The target is microtubule-associated proteins 1A/1B light chain 3C-like, from Batoidea.

Target sequence: MAVVHRGQAQRFKHRKPFAARKGESTLIRSKYPQKVPVIVERYPGEVYLSSLERTKYLVPQDVIMGHFNAIIRSRLALTSSQTIYLVVKNRSLTNMSVTIGEVDQEFKDSDGFLYISYASQEMFGAS

Starting antibody Fv, numbered sequentially along each chain: VH: EVQLVESGGGLVQPGGSLRLSCAASGFTLDVDLIVWVRQAPGKGLEWVAFIEGIFNDIYYADTMKGRFTISRDNSKNTLYLQMNSLRAEDTAVYYCTRLDYDLNLFYVWGQGTLVTVSS VL: DIQMTQSPSSLSASVGDRVTITCSASSSINYAYWYQQKPGKSPKPWIYRTSNLASGVPSRFSGSGSGTDFTLTISSLQPEDFATYYCQHKSDDSLTFGQGTKVEIK

Modelled complex:
Amino acid sequence: MAVVHRGQAQRFKHRKPFAARKGESTLIRSKYPQKVPVIVERYPGEVYLSSLERTKYLVPQDVIMGHFNAIIRSRLALTSSQTIYLVVKNRSLTNMSVTIGEVDQEFKDSDGFLYISYASQEMFGAS
Amino acid sequence: EVQLVESGGGLVQPGGSLRLSCAASGFTLDVDLIVWVRQAPGKGLEWVAFIEGIFNDIYYADTMKGRFTISRDNSKNTLYLQMNSLRAEDTAVYYCTRLDYDLNLFYVWGQGTLVTVSS
Amino acid sequence: DIQMTQSPSSLSASVGDRVTITCSASSSINYAYWYQQKPGKSPKPWIYRTSNLASGVPSRFSGSGSGTDFTLTISSLQPEDFATYYCQHKSDDSLTFGQGTKVEIK
Repeated sequence: MAVVHRGQAQRFKHRKPFAARKGESTLIRSKYPQKVPVIVERYPGEVYLSSLERTKYLVPQDVIMGHFNAIIRSRLALTSSQTIYLVVKNRSLTNMSVTIGEVDQEFKDSDGFLYISYASQEMFGAS
Repeated sequence: EVQLVESGGGLVQPGGSLRLSCAASGFTLDVDLIVWVRQAPGKGLEWVAFIEGIFNDIYYADTMKGRFTISRDNSKNTLYLQMNSLRAEDTAVYYCTRLDYDLNLFYVWGQGTLVTVSS
Repeated sequence: DIQMTQSPSSLSASVGDRVTITCSASSSINYAYWYQQKPGKSPKPWIYRTSNLASGVPSRFSGSGSGTDFTLTISSLQPEDFATYYCQHKSDDSLTFGQGTKVEIK
């Protein structure tokens, strides 16, 4: 059953077939070899943080993850007391000095996009 | 200079069709988010459809699905809105507008094109 | 969809008055955006990311809010401020405008 949610974003992989995603990422990477096409979505089950206004980014390869984290925090309108975790393939990124290009090289999806999730302290930091 | 110019509006009977154009200059459509927004006489702003540039993602307002199709021709730097099965309530000024990704703001608006649906 | 509800629908005020327009979201949003529209004209960007003035907007305008409740304030209303003001929110797959607040000068 397809759930129709007016005004709610479906996950990128769910709403686009693999062949389309692969074709698009191939074209993007050809046109912009110094950038990484990144899909940024809420961590599955996240209920404390809102959705981003825009989930698709074309990020220069040399941007460090600390800077990218700050960009995502700003787009979420987070205060200094709020913590988020950036998650790639279910693992929290702990080294904020690596570049988006280095993360892409290790974690790029088979469809050619880099997928990053964000999670609240309440969701990811709970034990 | 960044500009958007809409065209193709006019008078059409209910059930008819029109194709609106939005010509872009000063930027390329393949990297930006462009939206069709309409405004019925004396009413507020209502989004119709948008396309996310390089990612080629297309979204429609629920009330427009199945009747309206957004498309673009990057070689002509032009966005289109194909409107089918037009109804009286589709009477409106149709604008195209561009998202400024740095500000996350619809900064550039066209002048609008009027579509009148009446018998 | 997140609905954006503006209040009041219209208001009439004198030059020099402080005017406040509110916008309530049906659920929490990160930022609200505001547009000014004069009769017969396209909308103009006015306030972005809740509190930042777009280019050319006079400093008598301000924006504030968080969560579900957002405001646009004119500290001292001027004749050129006669317009309709719309709040707006975008999600990844949709847009929502408030219904508009018409500001009239007495």

All structures and outcomes here are predicted by a model, and none has been measured.

Q: Trial 1 takes the starting design as the baseline. Heavy I54 in CDR-H2 rests against target I28, Y32 and L58, while heavy Y101 in CDR-H3 touches target R54 and hydrogen-bonds through its backbone to R75. What do heavy I54S and Y101E do?

A: Predicted affinity falls sharply, and no reliable pose emerges. Serine probably covers the hydrophobic patch poorly, though either edit could be responsible.

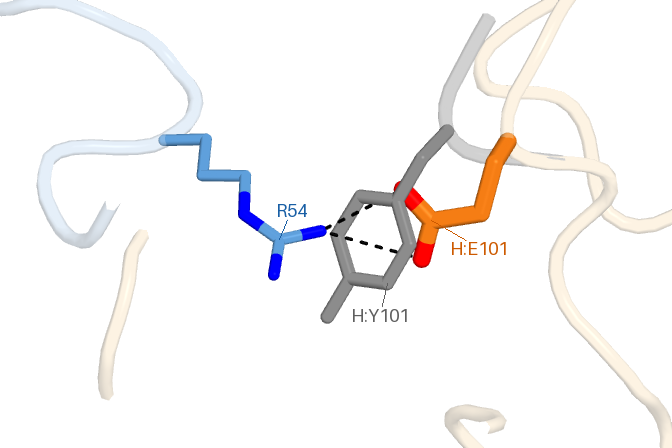
Heavy Y101E beside target R54, with the old side chain gray, the new one orange and target residues blue. The close-ups each come from a single predicted structure, whose polar contacts are dashed; a bond that most other predictions lack is treated as absent in the text.

Q: Heavy D57 in CDR-H2 forms salt bridges with target R15, K16 and K56, close to acidic E24. Light S28 in CDR-L1 has no steady contact. How does trial 2, heavy D57A with light S28T, fare?

A: It scores far below the baseline and cannot be placed confidently. Losing the charge that complements this basic cluster is the likelier cause.

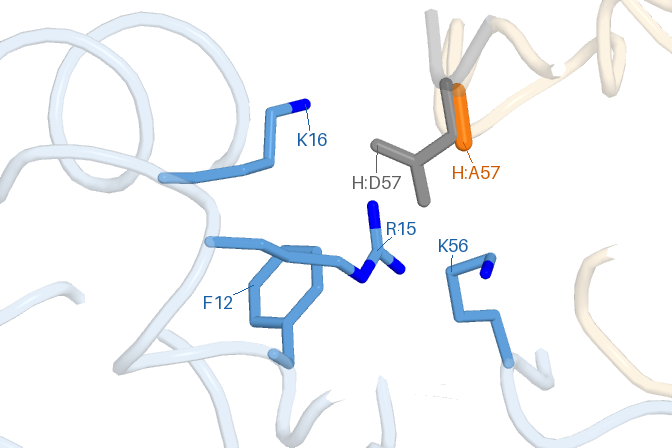
Heavy D57A, overlaid on the baseline pose, with target R15, K16 and K56.

Q: Trial 3 pairs heavy Y59P in CDR-H2 with light S94L in CDR-L3. The tyrosine hydrogen-bonds to target R15 and K56, and the serine has no regular partner. What follows?

A: The pair is predicted to weaken binding greatly, leaving the pose uncertain. Proline cannot make those hydrogen bonds and may also distort the backbone.

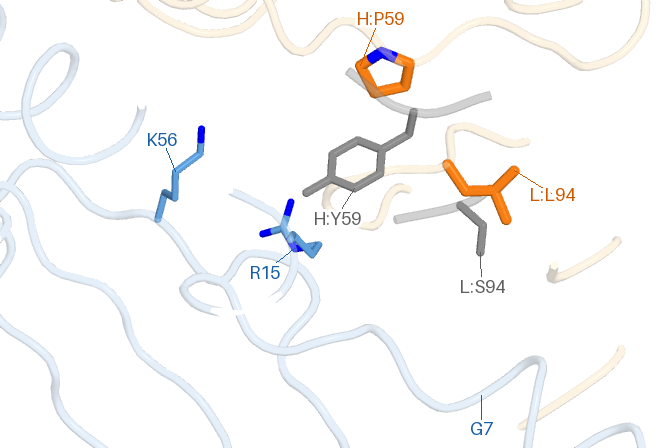
Heavy Y59P and light S94L near target G7, R15 and K56.

Q: Light Y33 in CDR-L1 hydrogen-bonds to target E53, and light K90 in CDR-L3 bonds to that residue's backbone. What happens with light Y33W and K90R in trial 4?

A: Predicted affinity is much lower. There is no dependable structure to inspect, but two larger side chains may crowd target E53.

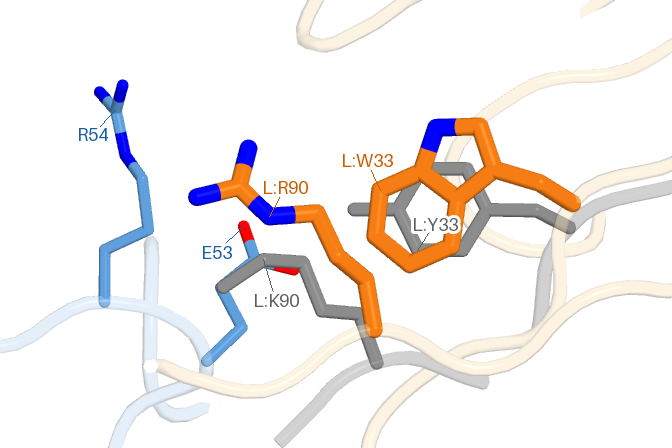
Light Y33W and K90R beside target E53 and R54.

Q: Trial 5 makes heavy N104D and Y107D in CDR-H3. The asparagine hydrogen-bonds to target E53, while the tyrosine makes no lasting contact. How does this compare?

A: Predicted affinity rises, and both edits enter the baseline. Heavy D104 forms salt bridges with target R54 and R75, a plausible source of the gain, although heavy D107 could contribute without touching the target. Heavy V31 now meets target Y32, while hydrogen bonds from heavy Y59 to target K56 and light Y33 to target E53 disappear.

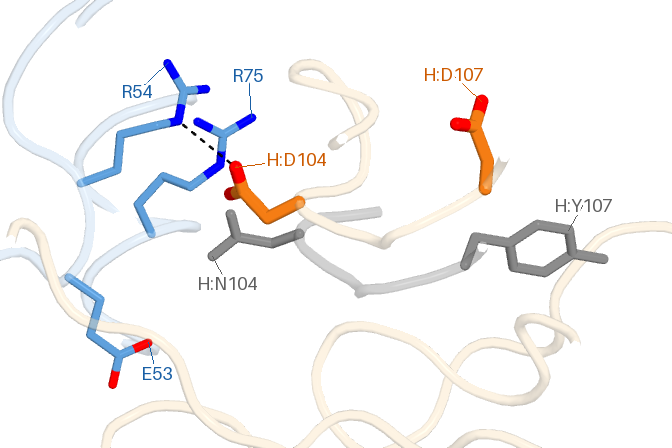
Heavy N104D and Y107D with target E53, R54 and R75.

Q: Heavy D57 still pairs with target R15, K16 and K56, and light D93 in CDR-L3 only grazes the target's N-terminal segment. What comes of heavy D57R and light D93S in trial 6?

A: The variant scores far below the baseline, with no convincing pose. The basic cluster probably repels arginine.

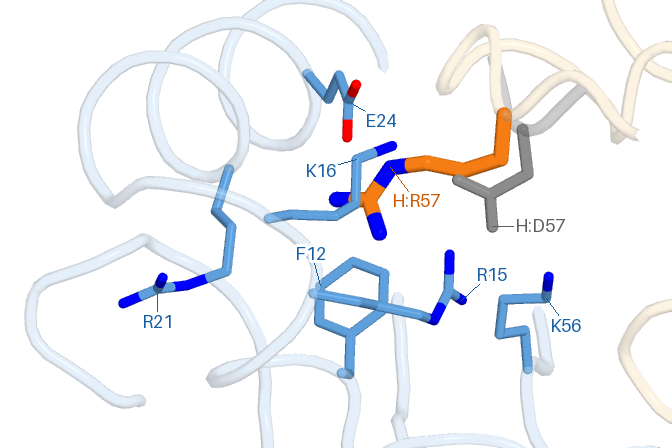
Heavy D57R, overlaid on the baseline pose, among target R15, K16, E24 and K56.

Q: Trial 7 tries heavy Y101V and L103I in CDR-H3. The tyrosine lies against target R54 and bonds to it through the backbone, while the leucine has no stable contact. What is the effect?

A: Predicted affinity is about the same, so the baseline stays. Heavy V101 keeps both interactions and adds a backbone hydrogen bond to target R75, suggesting that the aromatic ring is dispensable.

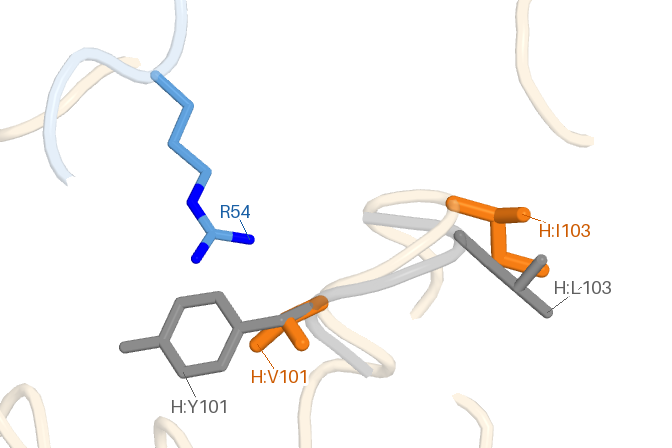
Heavy Y101V and L103I near target R54.

Q: With heavy Y101 against target R54 and light K90 now just brushing target E53, how do heavy Y101W and light K90I perform in trial 8?

A: Predicted affinity falls steeply. Heavy W101 leaves target R54 for Y57 and a backbone bond to R75. Light I90 and heavy E52 engage target R54, and heavy I54 loses target Y32. The bulky ring may force an unfavorable rearrangement, but the contacts alone do not explain so large a drop.

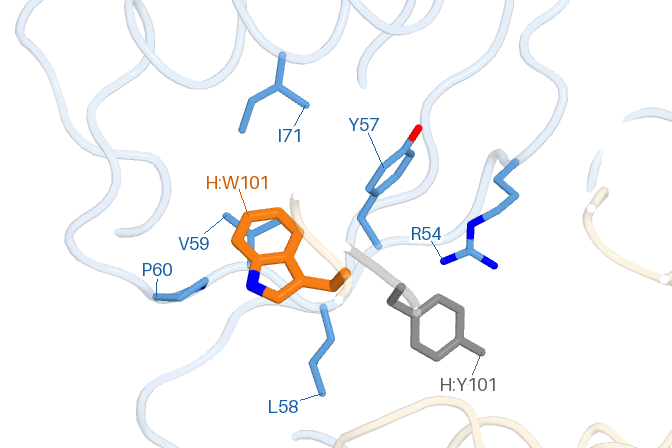
Heavy Y101W with target R54, Y57 and neighboring residues.

Q: Trial 9 introduces heavy D104G and L105V in CDR-H3. The aspartate bridges target R54 and R75, and the leucine has no consistent partner. Where does this land?

A: It scores below the baseline. Neither new residue holds a contact, and the hydrogen bonds lost in trial 5 return without making up the difference. This supports a role for the salt bridges, though glycine may also loosen the loop.

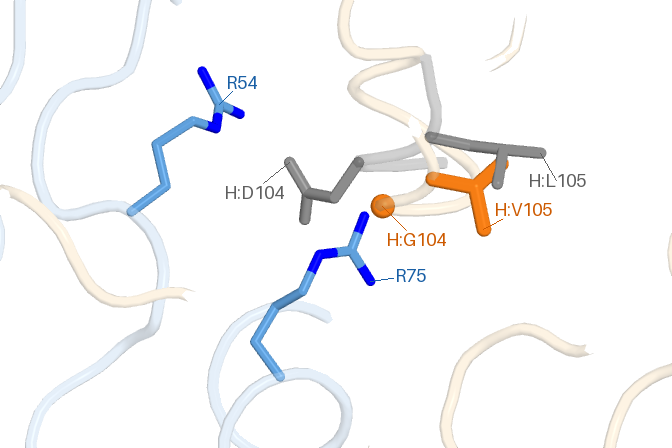
Heavy D104G and L105V beside target R54 and R75.

Q: Heavy D57 pairs with the basic cluster, and heavy Y59 hydrogen-bonds to target R15. What do heavy D57T and Y59D bring in trial 10?

A: They are predicted to weaken binding severely, and the pose is unresolved. An aspartate two positions along apparently cannot replace the original arrangement.

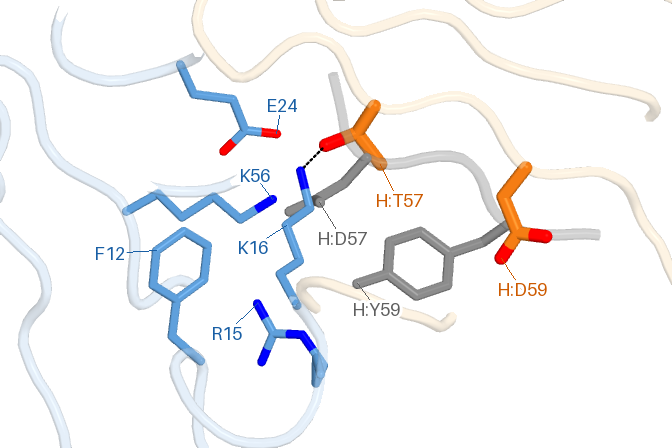
Heavy D57T and Y59D near target R15, K16 and K56.

Q: Trial 11 combines heavy Y101V with heavy F106L in CDR-H3. The tyrosine contacts target R54, while the phenylalanine has no steady hold on the target. What results?

A: This variant scores above the baseline and replaces it. Heavy V101 touches target R54 and bonds through its backbone to R75, while heavy V31 and I54 lose target Y32. Comparison with trial 7 points toward heavy L106, perhaps through loop shape since it makes no persistent contact, but neither edit is tested alone.

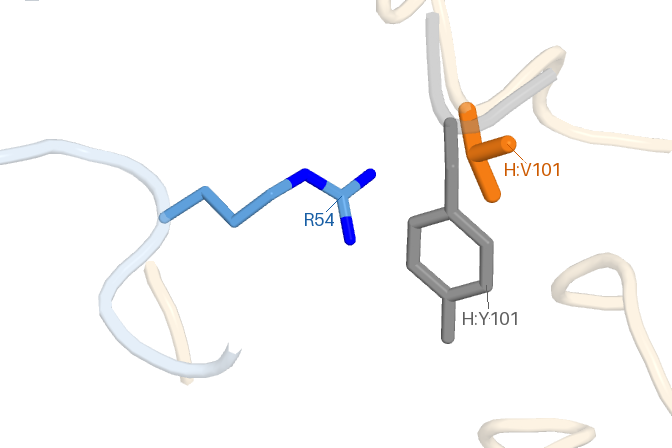
Heavy Y101V beside target R54.

Q: Heavy D30 in CDR-H1 forms a salt bridge with target K31, and heavy F55 in CDR-H2 nestles among target I28, K56, Y57 and F113. What about heavy D30Y and F55A in trial 12?

A: Predicted affinity is far lower, with no trustworthy pose. Alanine probably leaves the hydrophobic site underfilled, and tyrosine lacks the charge for the salt bridge.

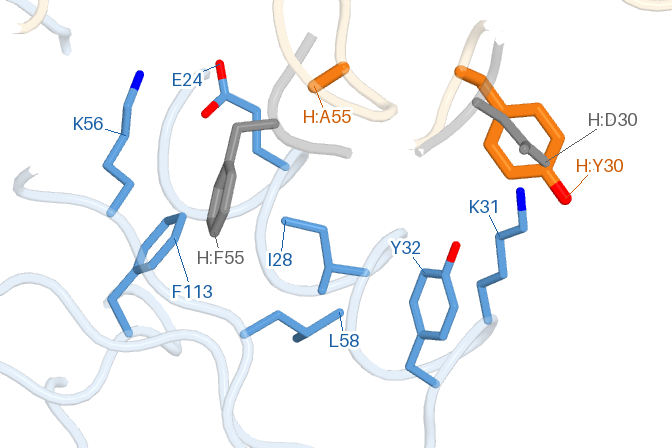
Heavy D30Y and F55A, overlaid on the baseline pose, with target I28, K31, K56 and F113.

Q: Trial 13 makes heavy L33D in CDR-H1 and heavy I54V. The leucine scarcely reaches target R54, and the isoleucine sits against target I28 and L58. How does the design respond?

A: The edits are predicted to strengthen binding, and both join the baseline. Heavy D33 forms a salt bridge with target R54, while heavy V54 keeps both hydrophobic contacts. Heavy D30 gains a backbone hydrogen bond to target Y32. The added charge pairing likely helps, even though positive light K90 now lies near target R54.

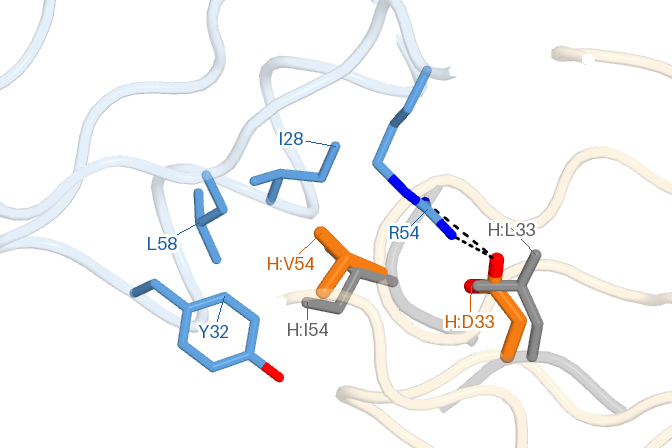
Heavy L33D and I54V with target I28, Y32, R54 and L58.

Q: Heavy F55 contacts target I28, K56, Y57 and F113, and light H89 in CDR-L3 leans on target E53. What do heavy F55M and light H89N do in trial 14?

A: Predicted affinity falls. Heavy M55 trades target Y57 for P37, and light N89 hardly reaches target E53. Light N30 loses hydrogen bonds, and heavy D104 ends up near acidic target E53. Flexible methionine may fit less snugly than a ring, but the light-chain changes could matter as much.

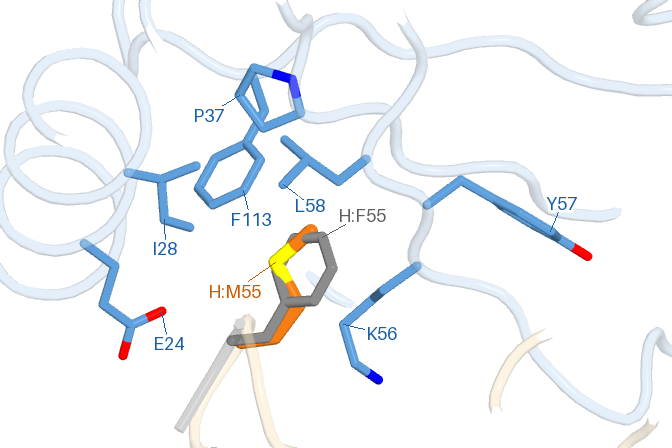
Heavy F55M among target I28, P37, K56, Y57 and F113.

Q: Trial 15 tests heavy D104Y with light Y31A in CDR-L1. The aspartate bridges target R54 and R75. The light-chain tyrosine covers target S74, R75 and A77 and hydrogen-bonds to the S74 backbone. What is the outcome?

A: Predicted affinity is lower. Heavy Y104 lies against target E53, R54 and R75 and hydrogen-bonds to Y57 and R75, but the salt bridges are gone. Light A31 only skims target E53, and heavy V101 loses its contacts. The new packing apparently cannot repay these losses.

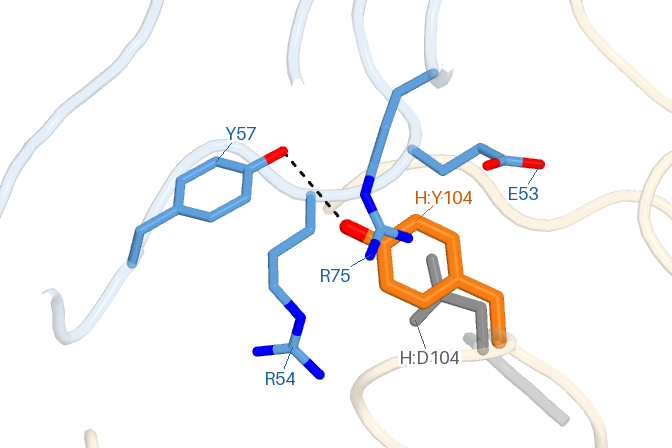
Heavy D104Y with target E53, R54, Y57 and R75.

The best design comes from trial 13 and scores far above the start. It carries heavy L33D, I54V, Y101V, N104D, F106L and Y107D.

Final sequence: VH: EVQLVESGGGLVQPGGSLRLSCAASGFTLDVDDIVWVRQAPGKGLEWVAFIEGVFNDIYYADTMKGRFTISRDNSKNTLYLQMNSLRAEDTAVYYCTRLDVDLDLLDVWGQGTLVTVSS VL: DIQMTQSPSSLSASVGDRVTITCSASSSINYAYWYQQKPGKSPKPWIYRTSNLASGVPSRFSGSGSGTDFTLTISSLQPEDFATYYCQHKSDDSLTFGQGTKVEIK

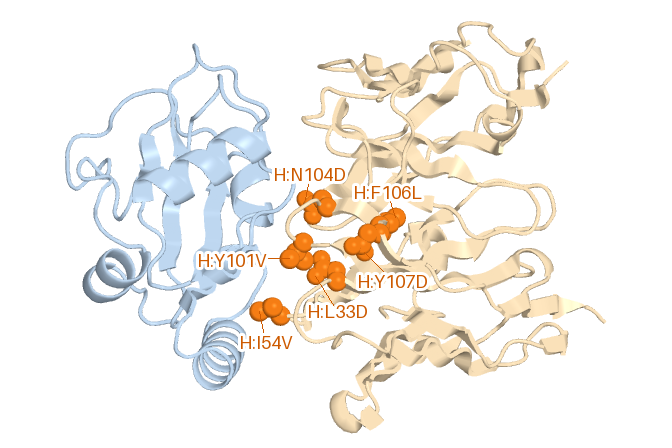
The final complex, with the target pale blue, the binder pale orange and side chains that differ from the start as orange spheres.

Against this target, the predictions favor acidic side chains facing basic ones: heavy D33 and D104 at target R54, heavy D104 also at target R75, heavy D57 at target K16 and K56, heavy E52 at target K56, and heavy D30 at target K31. For the hydrophobic patch around target I28, L58 and F113, they favor an aromatic ring at heavy 55 and valine or isoleucine at heavy 54. Valine suffices at heavy 101, while light N30, Y31 and D92 supply packing and hydrogen bonds to the target backbone.

Because edits come in pairs, each single-position lesson is an inference. With that caution, the predictions favor keeping the charge at heavy 57 and 104, and avoiding serine at heavy 54, proline at heavy 59, tryptophan at heavy 101, alanine at heavy 55 or light 31, and extra bulk at light 33 and 90.